# Designing a minibinder for a Streptomyces barrel-like protein

The target is an allene oxide cyclase barrel-like domain-containing protein from Streptomyces, possibly just one domain of it. Its site spans the strands around residues 24–27 and 110–122 and a proline-rich loop at 80–86.

Target sequence: MQQTRFSANSEGSPAQGDRTVFRSLLFDTDDKNQVGETDGTCTTTTVENGGAEECVVTYTLAGGRLSVQGMVFGVLTTGRPTLPPPSFDNAITGGTGEFDQARGQVHADTIGTGKRRCTIDLDR

Starting binder, 65 residues: MREIEFIIREPEPVVDPDDDEEFLVEYLRQLAERGLPDVAIEFYEEYPQYYEGLDDEDLREILGI

In silico complex, binder last:
């Protein structure tokens, strides 16, 4: 698991244009066996009103990959610790392999420190 | 319609133990205000080194419960 934050200003304070690059592991619903990985970036669009960022993410699963994009609101990217968003919804923009032509939505809920429950809802 | 569900494990937050106590308390309060009081409780319990001198009664006051 890996996460790096790049500050848009020289002082390191939260700013529009801050970028987070990450790789996280995916586990089954029992949180025991790895079932995939997720890789992506988020870019801060505003630091006002609790903050917001736009994310582009790929989910790699056994049958292929899913491309996902959307906004996450309520993400404070100030100092440490960073506040997690309670939940968010992102659009499935495509896929590969078994997920060719995939469309639908991804919903994520924060369920613990460093842990999210993610539900992918495919139209087809 | 097809549904796929999994758990994403993310890196845990990195906190300098010399951080302002008020900032660390505000983190818990903000988690509760965003509808995540159980996450705040878990964080308090997993990182007692950040909250020395803050007991369970203080925690309940911070979380509004």
């Amino acid at each position: 698991m890996q996460q790096t934050r790049f500050s848009a200003n020289s002082e390191g304070s939260p700013a529009q244009g801050d970028r987070t690059v990450f790789r996280s592991l995916l586990f089954d619903t029992d949180d025991k066996n790895q079932v995939g990985e997720t890789d992506g970036t988020c870019t801060t669009t505003t630091v006002e009103n609790g903050g917001a960022e736009e994310c582009v993410v790929t989910y790699t699963l056994a049958g292929g990959r899913l491309s996902v994009q959307g906004m996450v609101f309520g993400v404070l990217t100030t100092g440490r610790p960073t506040l997690p968003p309670p939940s968010f919804d992102n659009a499935i923009t495509g896929g590969t392999g078994e997920f060719d032509q995939a469309r639908g939505q991804v919903h994520a809920d924060t369920i613990g420190t460093g842990k999210r429950r993610c539900t992918i809802d495919l139209d087809r | 319609m097809r549904e796929i569900e999994f758990i994403i494990r993310e890196p845990e937050p990195v906190v300098d133990p010399d951080d302002d106590e008020e900032f660390l308390v505000e983190y818990l309060r903000q988690l509760a205000e965003r509808g995540l009081p159980d996450v705040a409780i878990e964080f308090y319990e997993e990182y007692p080194q950040y909250y020395e001198g803050l007991d369970d009664e203080d925690l309940r006051e911070i979380l509004g419960i």

The binder's opening strand pairs with the target's strands, while two helices lie against the neighboring loops. All structures and binding outcomes here are computer predictions, not measurements. Each mutant is made from, and compared with, the parent, meaning the best design so far. Substitutions are always in the binder.

## Mutant 1

Q: What does Glu3Asp + Ile8Pro + Pro13Ser + Tyr27Gly do? On the target, Glu3 touches Thr119, Ile8 meets Leu26 and Cys118 and pairs with Arg116, and Pro13 and Tyr27 share Pro81.

A: It is predicted to bind much more weakly, with no reliable placement on the target. Proline lacks the backbone NH used in strand pairing, and glycine removes a helix's aromatic contact. Either could contribute.

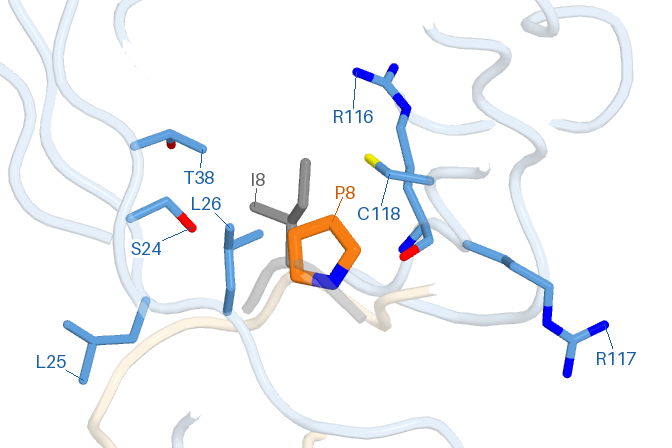
Ile8Pro near target Leu26, Arg116 and Cys118, with the old side chain gray, the new one orange and target residues blue. The close-ups each come from a single predicted structure, whose polar contacts are dashed; only those that persist from model to model count as bonds in the text.

## Mutant 2

Q: How does Ile8Leu + Arg9Lys + Asp20Ser fare? Ile8 lies against target Leu26 and Cys118, Arg9 forms a salt bridge with target Asp31, and Asp20 has no lasting contact.

A: Predicted binding is tighter, so this becomes the parent. Leu8 adds side-chain contact with target Ser24 and Arg116, Lys9 keeps the salt bridge, and Ser20 stays clear. Leucine may fill its space better, though its effect is not isolated.

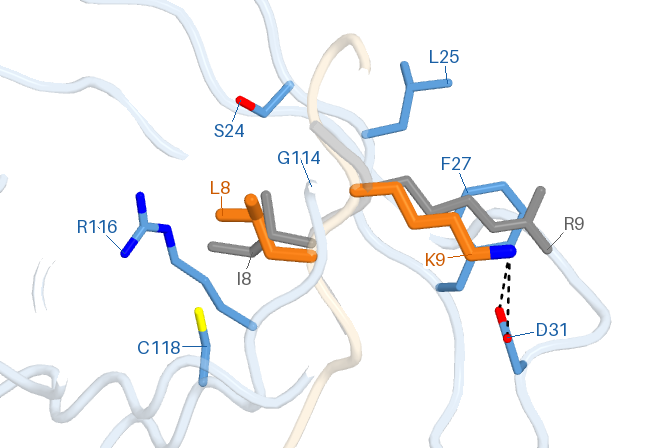
Ile8Leu + Arg9Lys with target Ser24, Asp31, Arg116 and Cys118.

## Mutant 3

Q: What follows from Phe6Asp + Pro13Ile + Tyr27Phe? On the target, Phe6 covers Leu26, Val35, Leu61 and Ile120, Pro13 touches Pro81 and Thr113, and Tyr27 hydrogen-bonds to Thr82's backbone.

A: The mutant is predicted to bind far more weakly. Asp6 retains only backbone pairing, Phe27 loses the hydrogen bond, and Ile13 keeps proline's partners. A charge facing a hydrophobic patch is a plausible cost.

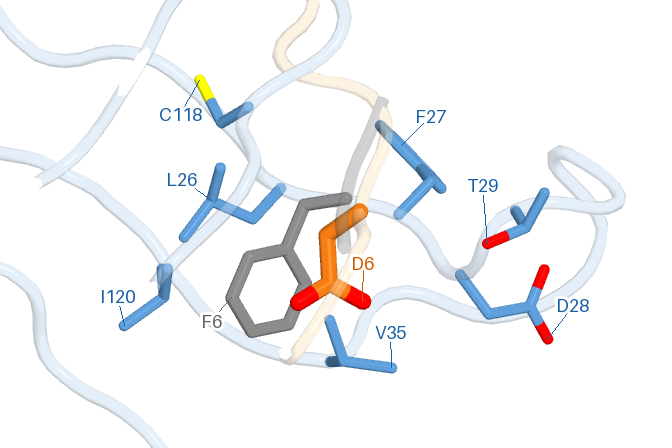
Phe6Asp with target Leu26, Val35 and Ile120.

## Mutant 4

Q: What about Met1Ile + Phe6Arg + Val14Leu + Tyr27Asn? Met1 and Val14 only graze the target, Phe6 covers its hydrophobic patch, and Tyr27 contacts its Pro81, Thr82 and Leu83.

A: Much weaker binding is predicted. Arg6 still reaches target Leu26 and Val35, but not Leu61 or Ile120. Asn27 keeps only target Leu83, which Leu14 also meets, and Ile1 remains marginal. Both the charge on the patch and the lost tyrosine ring may hurt.

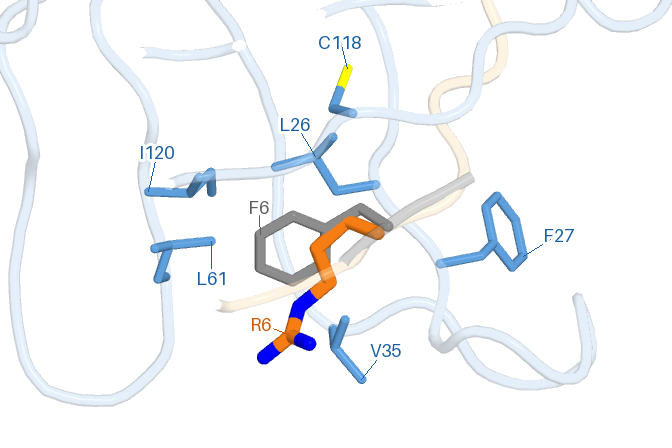
Phe6Arg with target Leu26, Val35, Leu61 and Ile120.

## Mutant 5

Q: How does Glu3Ile + Asp16Arg + Leu31Lys compare? On the target, Glu3 touches Thr119, Asp16 brushes Arg80, and Leu31 rests on Leu83 and Pro84.

A: It is predicted to bind much more weakly, and its position is uncertain. Lys31 would bring charge to a nonpolar contact and Arg16 might repel target Arg80, but neither idea can be checked without a dependable structure.

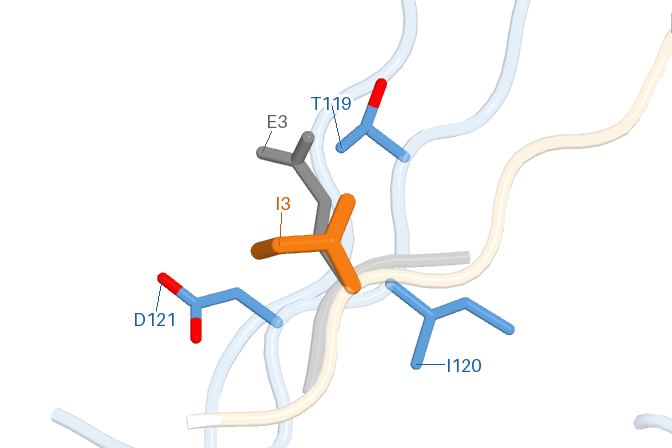
Glu3Ile with target Thr119, Ile120 and Asp121.

## Mutant 6

Q: What comes of Glu3Asp + Ile4Leu + Tyr27Glu + Leu36Phe? On the target, Glu3 touches Thr119, Ile4 pairs with Ile120, Tyr27 lies along residues 81–83, and Leu36 meets Pro86 and Thr110.

A: Predicted binding falls sharply. Leu4 gains packing against target Phe99 and Ile120, but Asp3 sits near the like-charged target Asp121, Glu27 hardly reaches the loop, and Phe36 loses target Thr110. The losses apparently outweigh the gain.

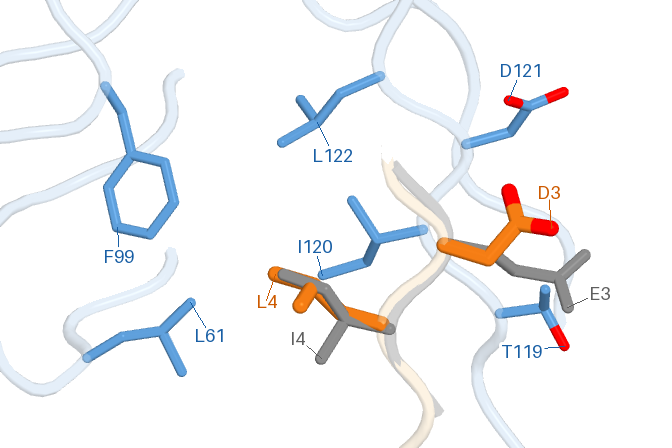
Glu3Asp + Ile4Leu with target Phe99, Ile120 and Asp121.

## Mutant 7

Q: What does Met1Ser + Glu5Arg + Phe6Val + Glu12Leu do? Met1 and Glu12 skim the target, Glu5 touches its Thr119, and Phe6 covers the patch around its Leu26.

A: This mutant is predicted to bind more tightly and becomes the parent. On the target, Ser1 meets Asp123, Leu12 meets Thr113, and Arg5 keeps Thr119. Val6 packs only against Leu26, while binder Ile4 gains Phe99 and Ile120. Valine favors strands and may let its neighbors settle, but the credit cannot be assigned. The ring at position 6 appears dispensable.

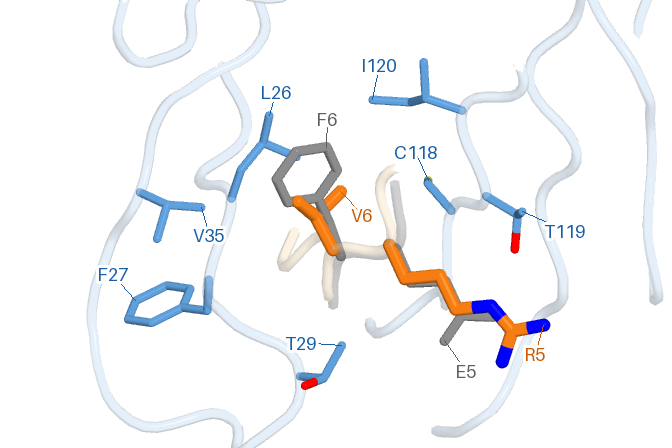
Glu5Arg + Phe6Val with target Leu26, Cys118, Thr119 and Ile120.

## Mutant 8

Q: How does Val6Leu + Glu10Tyr + Gln30Ile fare? On the target, Val6 touches Leu26, Glu10 forms a salt bridge with Arg116, and Gln30 meets Leu83.

A: It is predicted to bind more weakly. Leu6 and Ile30 keep the same partners, whereas Tyr10 lies along target residues 114–116 without the salt bridge. Losing that charge pair may matter, as may binder Leu31 leaving target Leu83.

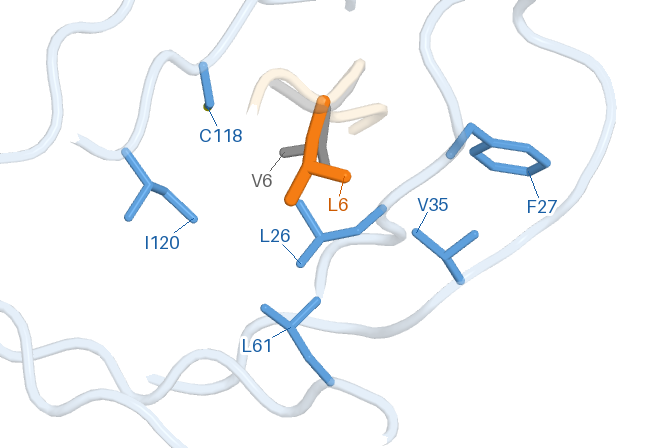
Val6Leu with target Leu26, Val35 and Cys118.

## Mutant 9

Q: What happens with Ser1Asp + Gln30Ala? Ser1 touches target Asp123, and Gln30 touches target Leu83.

A: Predicted binding is about the same, and the parent stays. Asp1 sits near the like charge of target Asp123, while Ala30 still reaches target Leu83. Both positions seem tolerant, unless their effects cancel.

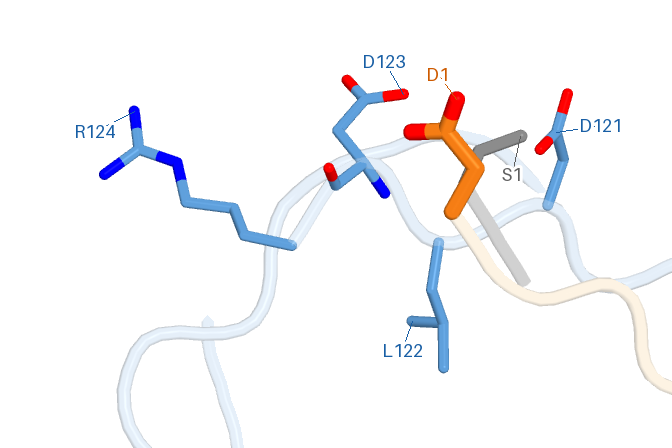
Ser1Asp with target Asp121, Asp123 and Arg124.

## Mutant 10

Q: What about Ser1Asp + Pro11Lys? Ser1 touches target Asp123, and Pro11 rests on target Met1, Gln2 and Gln3.

A: Weaker binding is predicted. Asp1 makes only glancing contact, and Lys11 loses target Met1. Since Ser1Asp was tolerated in mutant 9, Pro11Lys is the likelier cause, perhaps because proline stiffens the loop leaving the strand.

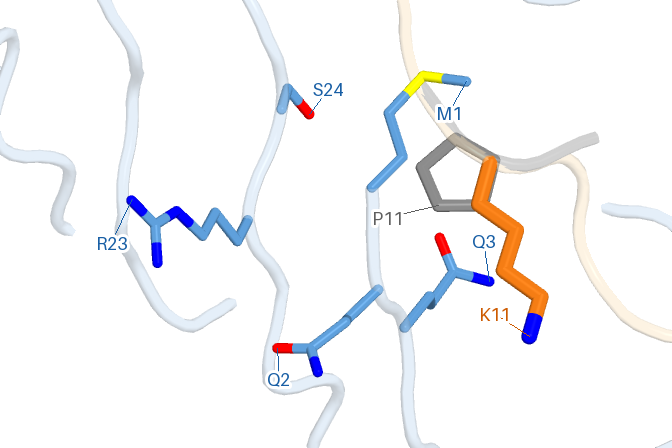
Pro11Lys with target Met1, Gln2 and Gln3.

## Mutant 11

Q: How does Glu3Asp + Tyr27Met compare? Glu3 touches target Thr119, and Tyr27 lies against target Thr82 and Leu83.

A: The pair is predicted to bind more weakly. Asp3 again approaches target Asp121, and Met27 scarcely reaches target Leu83. Repulsion, the missing ring, or both could explain it.

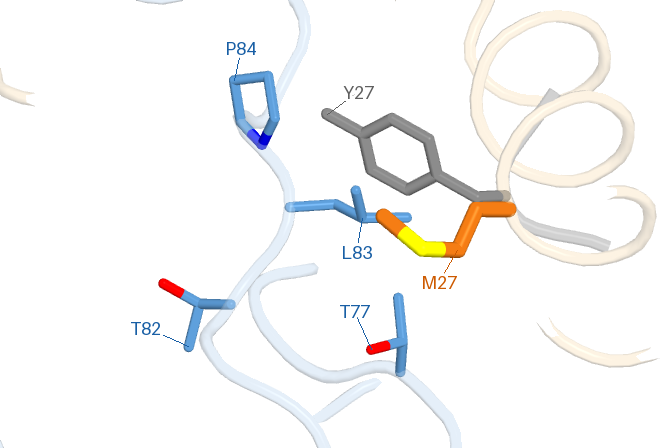
Tyr27Met with target Thr82, Leu83 and Pro84.

## Mutant 12

Q: What does Glu3Leu + Val39Ile do? Glu3 touches target Thr119, and Val39, in the second helix, sits on target Gly112.

A: Binding is predicted to weaken. Leu3 shifts to target Asp121, Ile39 adds target Thr110, and binder Arg34 loses target Leu83. Leucine may suit an acidic neighbor poorly, or isoleucine may nudge the helices, but the contacts do not settle it.

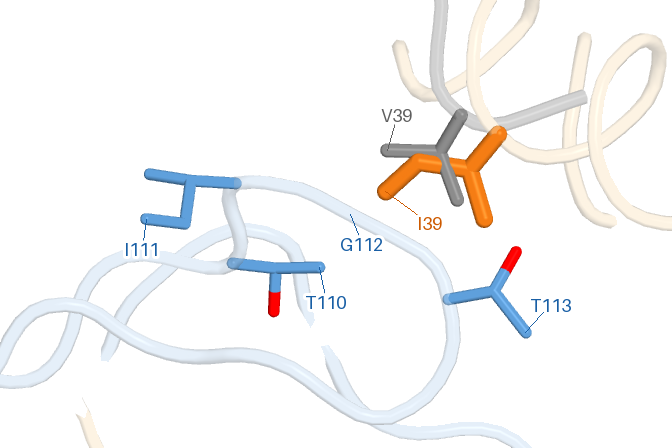
Val39Ile with target Thr110 and Gly112.

## Mutant 13

Q: What follows from Ser1Asn + Val39Thr? Ser1 touches target Asp123, and Val39 covers target Gly112.

A: This mutant is predicted to bind more weakly. Asn1 keeps its partner, and Thr39 adds hydrogen bonds to target Gly112 and Thr113. Those bonds may not repay the cost of taking a hydroxyl out of water.

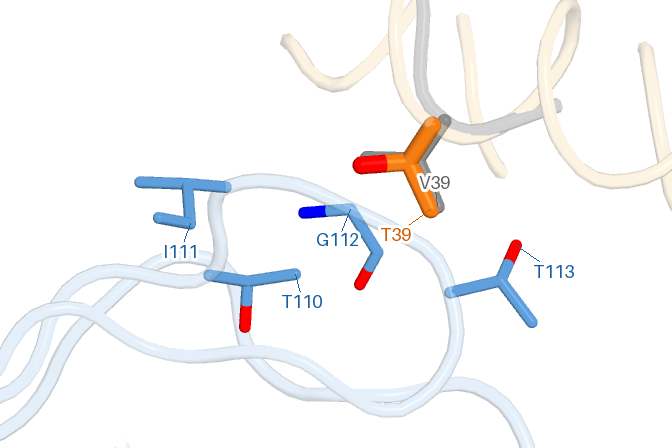
Val39Thr with target Gly112 and Thr113.

## Mutant 14

Q: How does Glu21Gln + Glu42Asp fare? Glu21 has no regular target partner, and Glu42 hydrogen-bonds to target Thr113.

A: Tighter binding is predicted, making this the parent. Gln21 stays away from the target and Asp42 keeps the hydrogen bonds, while binder Val39 gains target Thr110 and Ile111. The shorter acid may draw the helix closer, though removing Glu21's charge could also help.

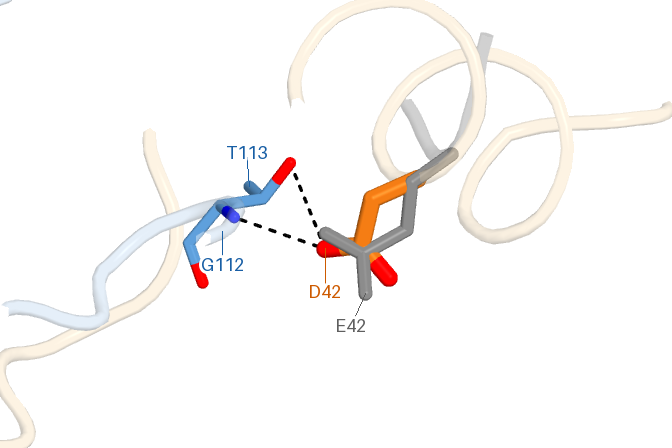
Glu42Asp with target Gly112 and Thr113.

## Mutant 15

Q: What comes of Leu31Trp + Phe43Met? Leu31 rests on target Leu83 and Pro84, while Phe43 touches target Pro81 and hydrogen-bonds through its backbone to target Thr113.

A: It is predicted to bind far more weakly. Trp31 adds target Thr110, but Met43 loses Pro81 and the hydrogen bond, and binder Tyr27 leaves target Thr82. Added bulk and a lost ring probably disturb how the helices sit.

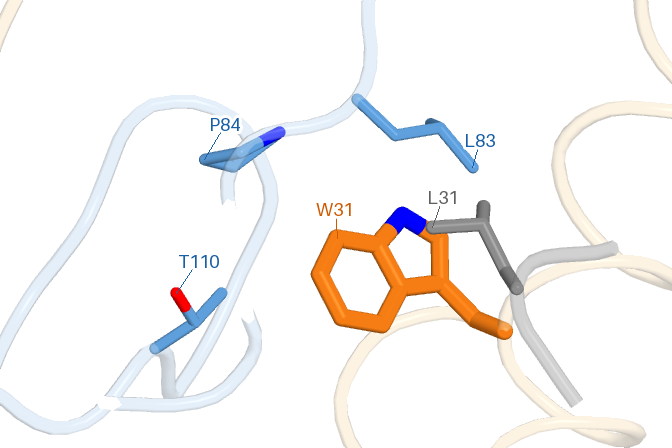
Leu31Trp with target Leu83, Pro84 and Thr110.

## Mutant 16

Q: What about Ser1Tyr + Glu3Asp + Leu8Tyr + Phe43Lys? On the target, Ser1 touches Asp123, Glu3 touches Thr119, Leu8 nestles among Ser24, Leu26, Arg116 and Cys118, and Phe43 meets Pro81.

A: Predicted binding is much weaker, and no trustworthy arrangement emerges. Tyrosine may be too large for position 8, and lysine replaces a nonpolar contact with a charge, but these remain guesses.

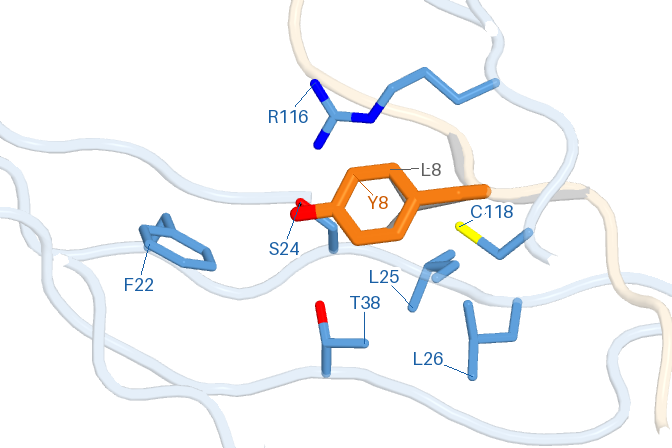
Leu8Tyr with target Ser24, Leu26, Arg116 and Cys118.

## Mutant 17

Q: How does Leu36Phe + Phe43Val compare? Leu36 meets target Pro86 and Thr110, and Phe43 contacts target Pro81 and Thr113.

A: The mutant is predicted to bind much more weakly. Phe36 keeps both partners, but Val43 loses target Pro81, and binder Tyr27 gives up target Pro81 and its bond to Thr82. The resemblance to mutant 15 suggests that Phe43 helps hold Tyr27 in place.

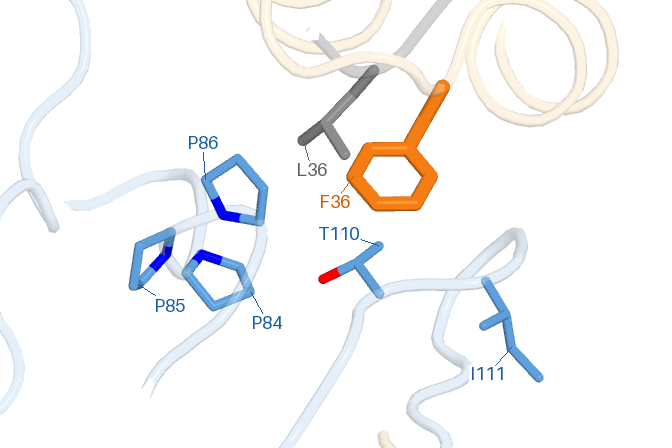
Leu36Phe with target Pro86 and Thr110.

## Mutant 18

Q: What does Val14Met + Tyr27Asn do? Val14 touches target Arg80, and Tyr27 spans target residues 81–83, hydrogen-bonding to Thr82.

A: It is predicted to bind more weakly. Met14 only brushes the loop. Asn27 keeps target Leu83 and bonds to target Thr78, while binder Pro13 and Gln30 lose their contacts. A small polar group seems a poor stand-in for the ring.

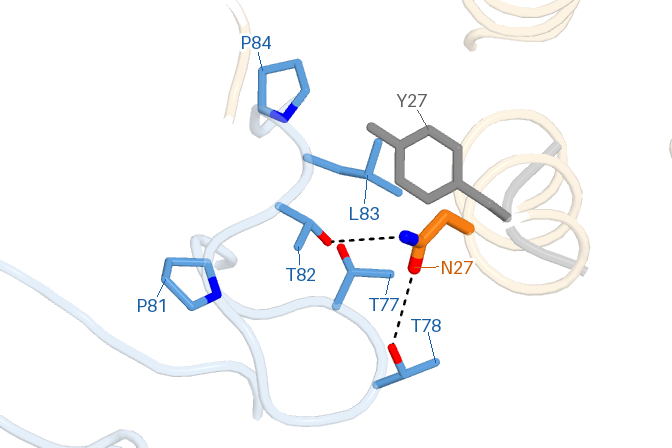
Tyr27Asn with target Thr78, Pro81, Thr82 and Leu83.

## Mutant 19

Q: How does Tyr47Phe + Asp55Ser fare? Neither original residue makes lasting contact with the target.

A: This one is predicted to bind more tightly and becomes the parent. Phe47 grazes target Thr113, Ser55 stays clear, and binder Arg5 regains target Thr119. These small changes do not explain the gain, which may arise within the binder's own fold.

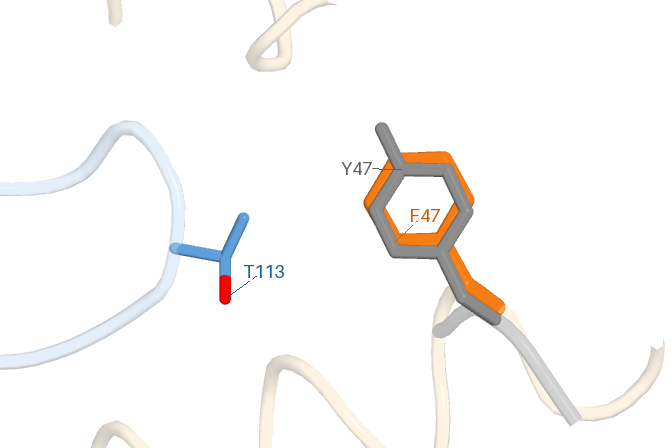
Tyr47Phe with target Thr113.

## The best design

Mutant 19 is the best overall, also carrying the substitutions of mutants 2, 7 and 14. It is predicted to bind much more tightly than the starting design, with a confidently modelled interface.

Final sequence: SREIRVILKEPLPVVDPDDSQEFLVEYLRQLAERGLPDVAIDFYEEFPQYYEGLSDEDLREILGI

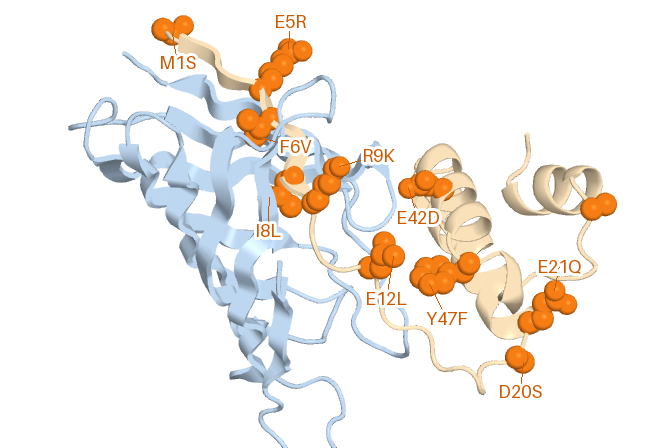
The final complex, with the target pale blue, the binder pale orange and side chains that differ from the start as orange spheres.

## What this target wants

Because substitutions came in groups, these preferences are inferences. The predictions favor a binder strand that pairs its backbone with target residues 114–122 on one side and Leu25 and Phe27 on the other. Medium-sized nonpolar side chains suit binder positions 4, 6 and 8, with Ile4 on target Phe99 and Ile120, and Val6 and Leu8 on target Leu26. At the strand's end, they favor a positive residue at 9 for target Asp31, Glu10 for target Arg116, and then Pro11.

Against the target's 80–86 loop, the predictions favor binder Tyr27 and Phe43, supported by Leu31 and Leu36. Nonpolar Val39 suits target residues 110–112, and an acidic residue at 42 hydrogen-bonds to target Thr113. Binder positions 1 and 30 appear more forgiving.

The predictions disfavor charge at binder position 6, proline or tyrosine at 8, and charge or extra bulk at 31. Every mutant that replaces Glu3, Tyr27, Leu36, Val39 or Phe43 is predicted to bind more weakly, even when it makes new contacts, so these are best kept.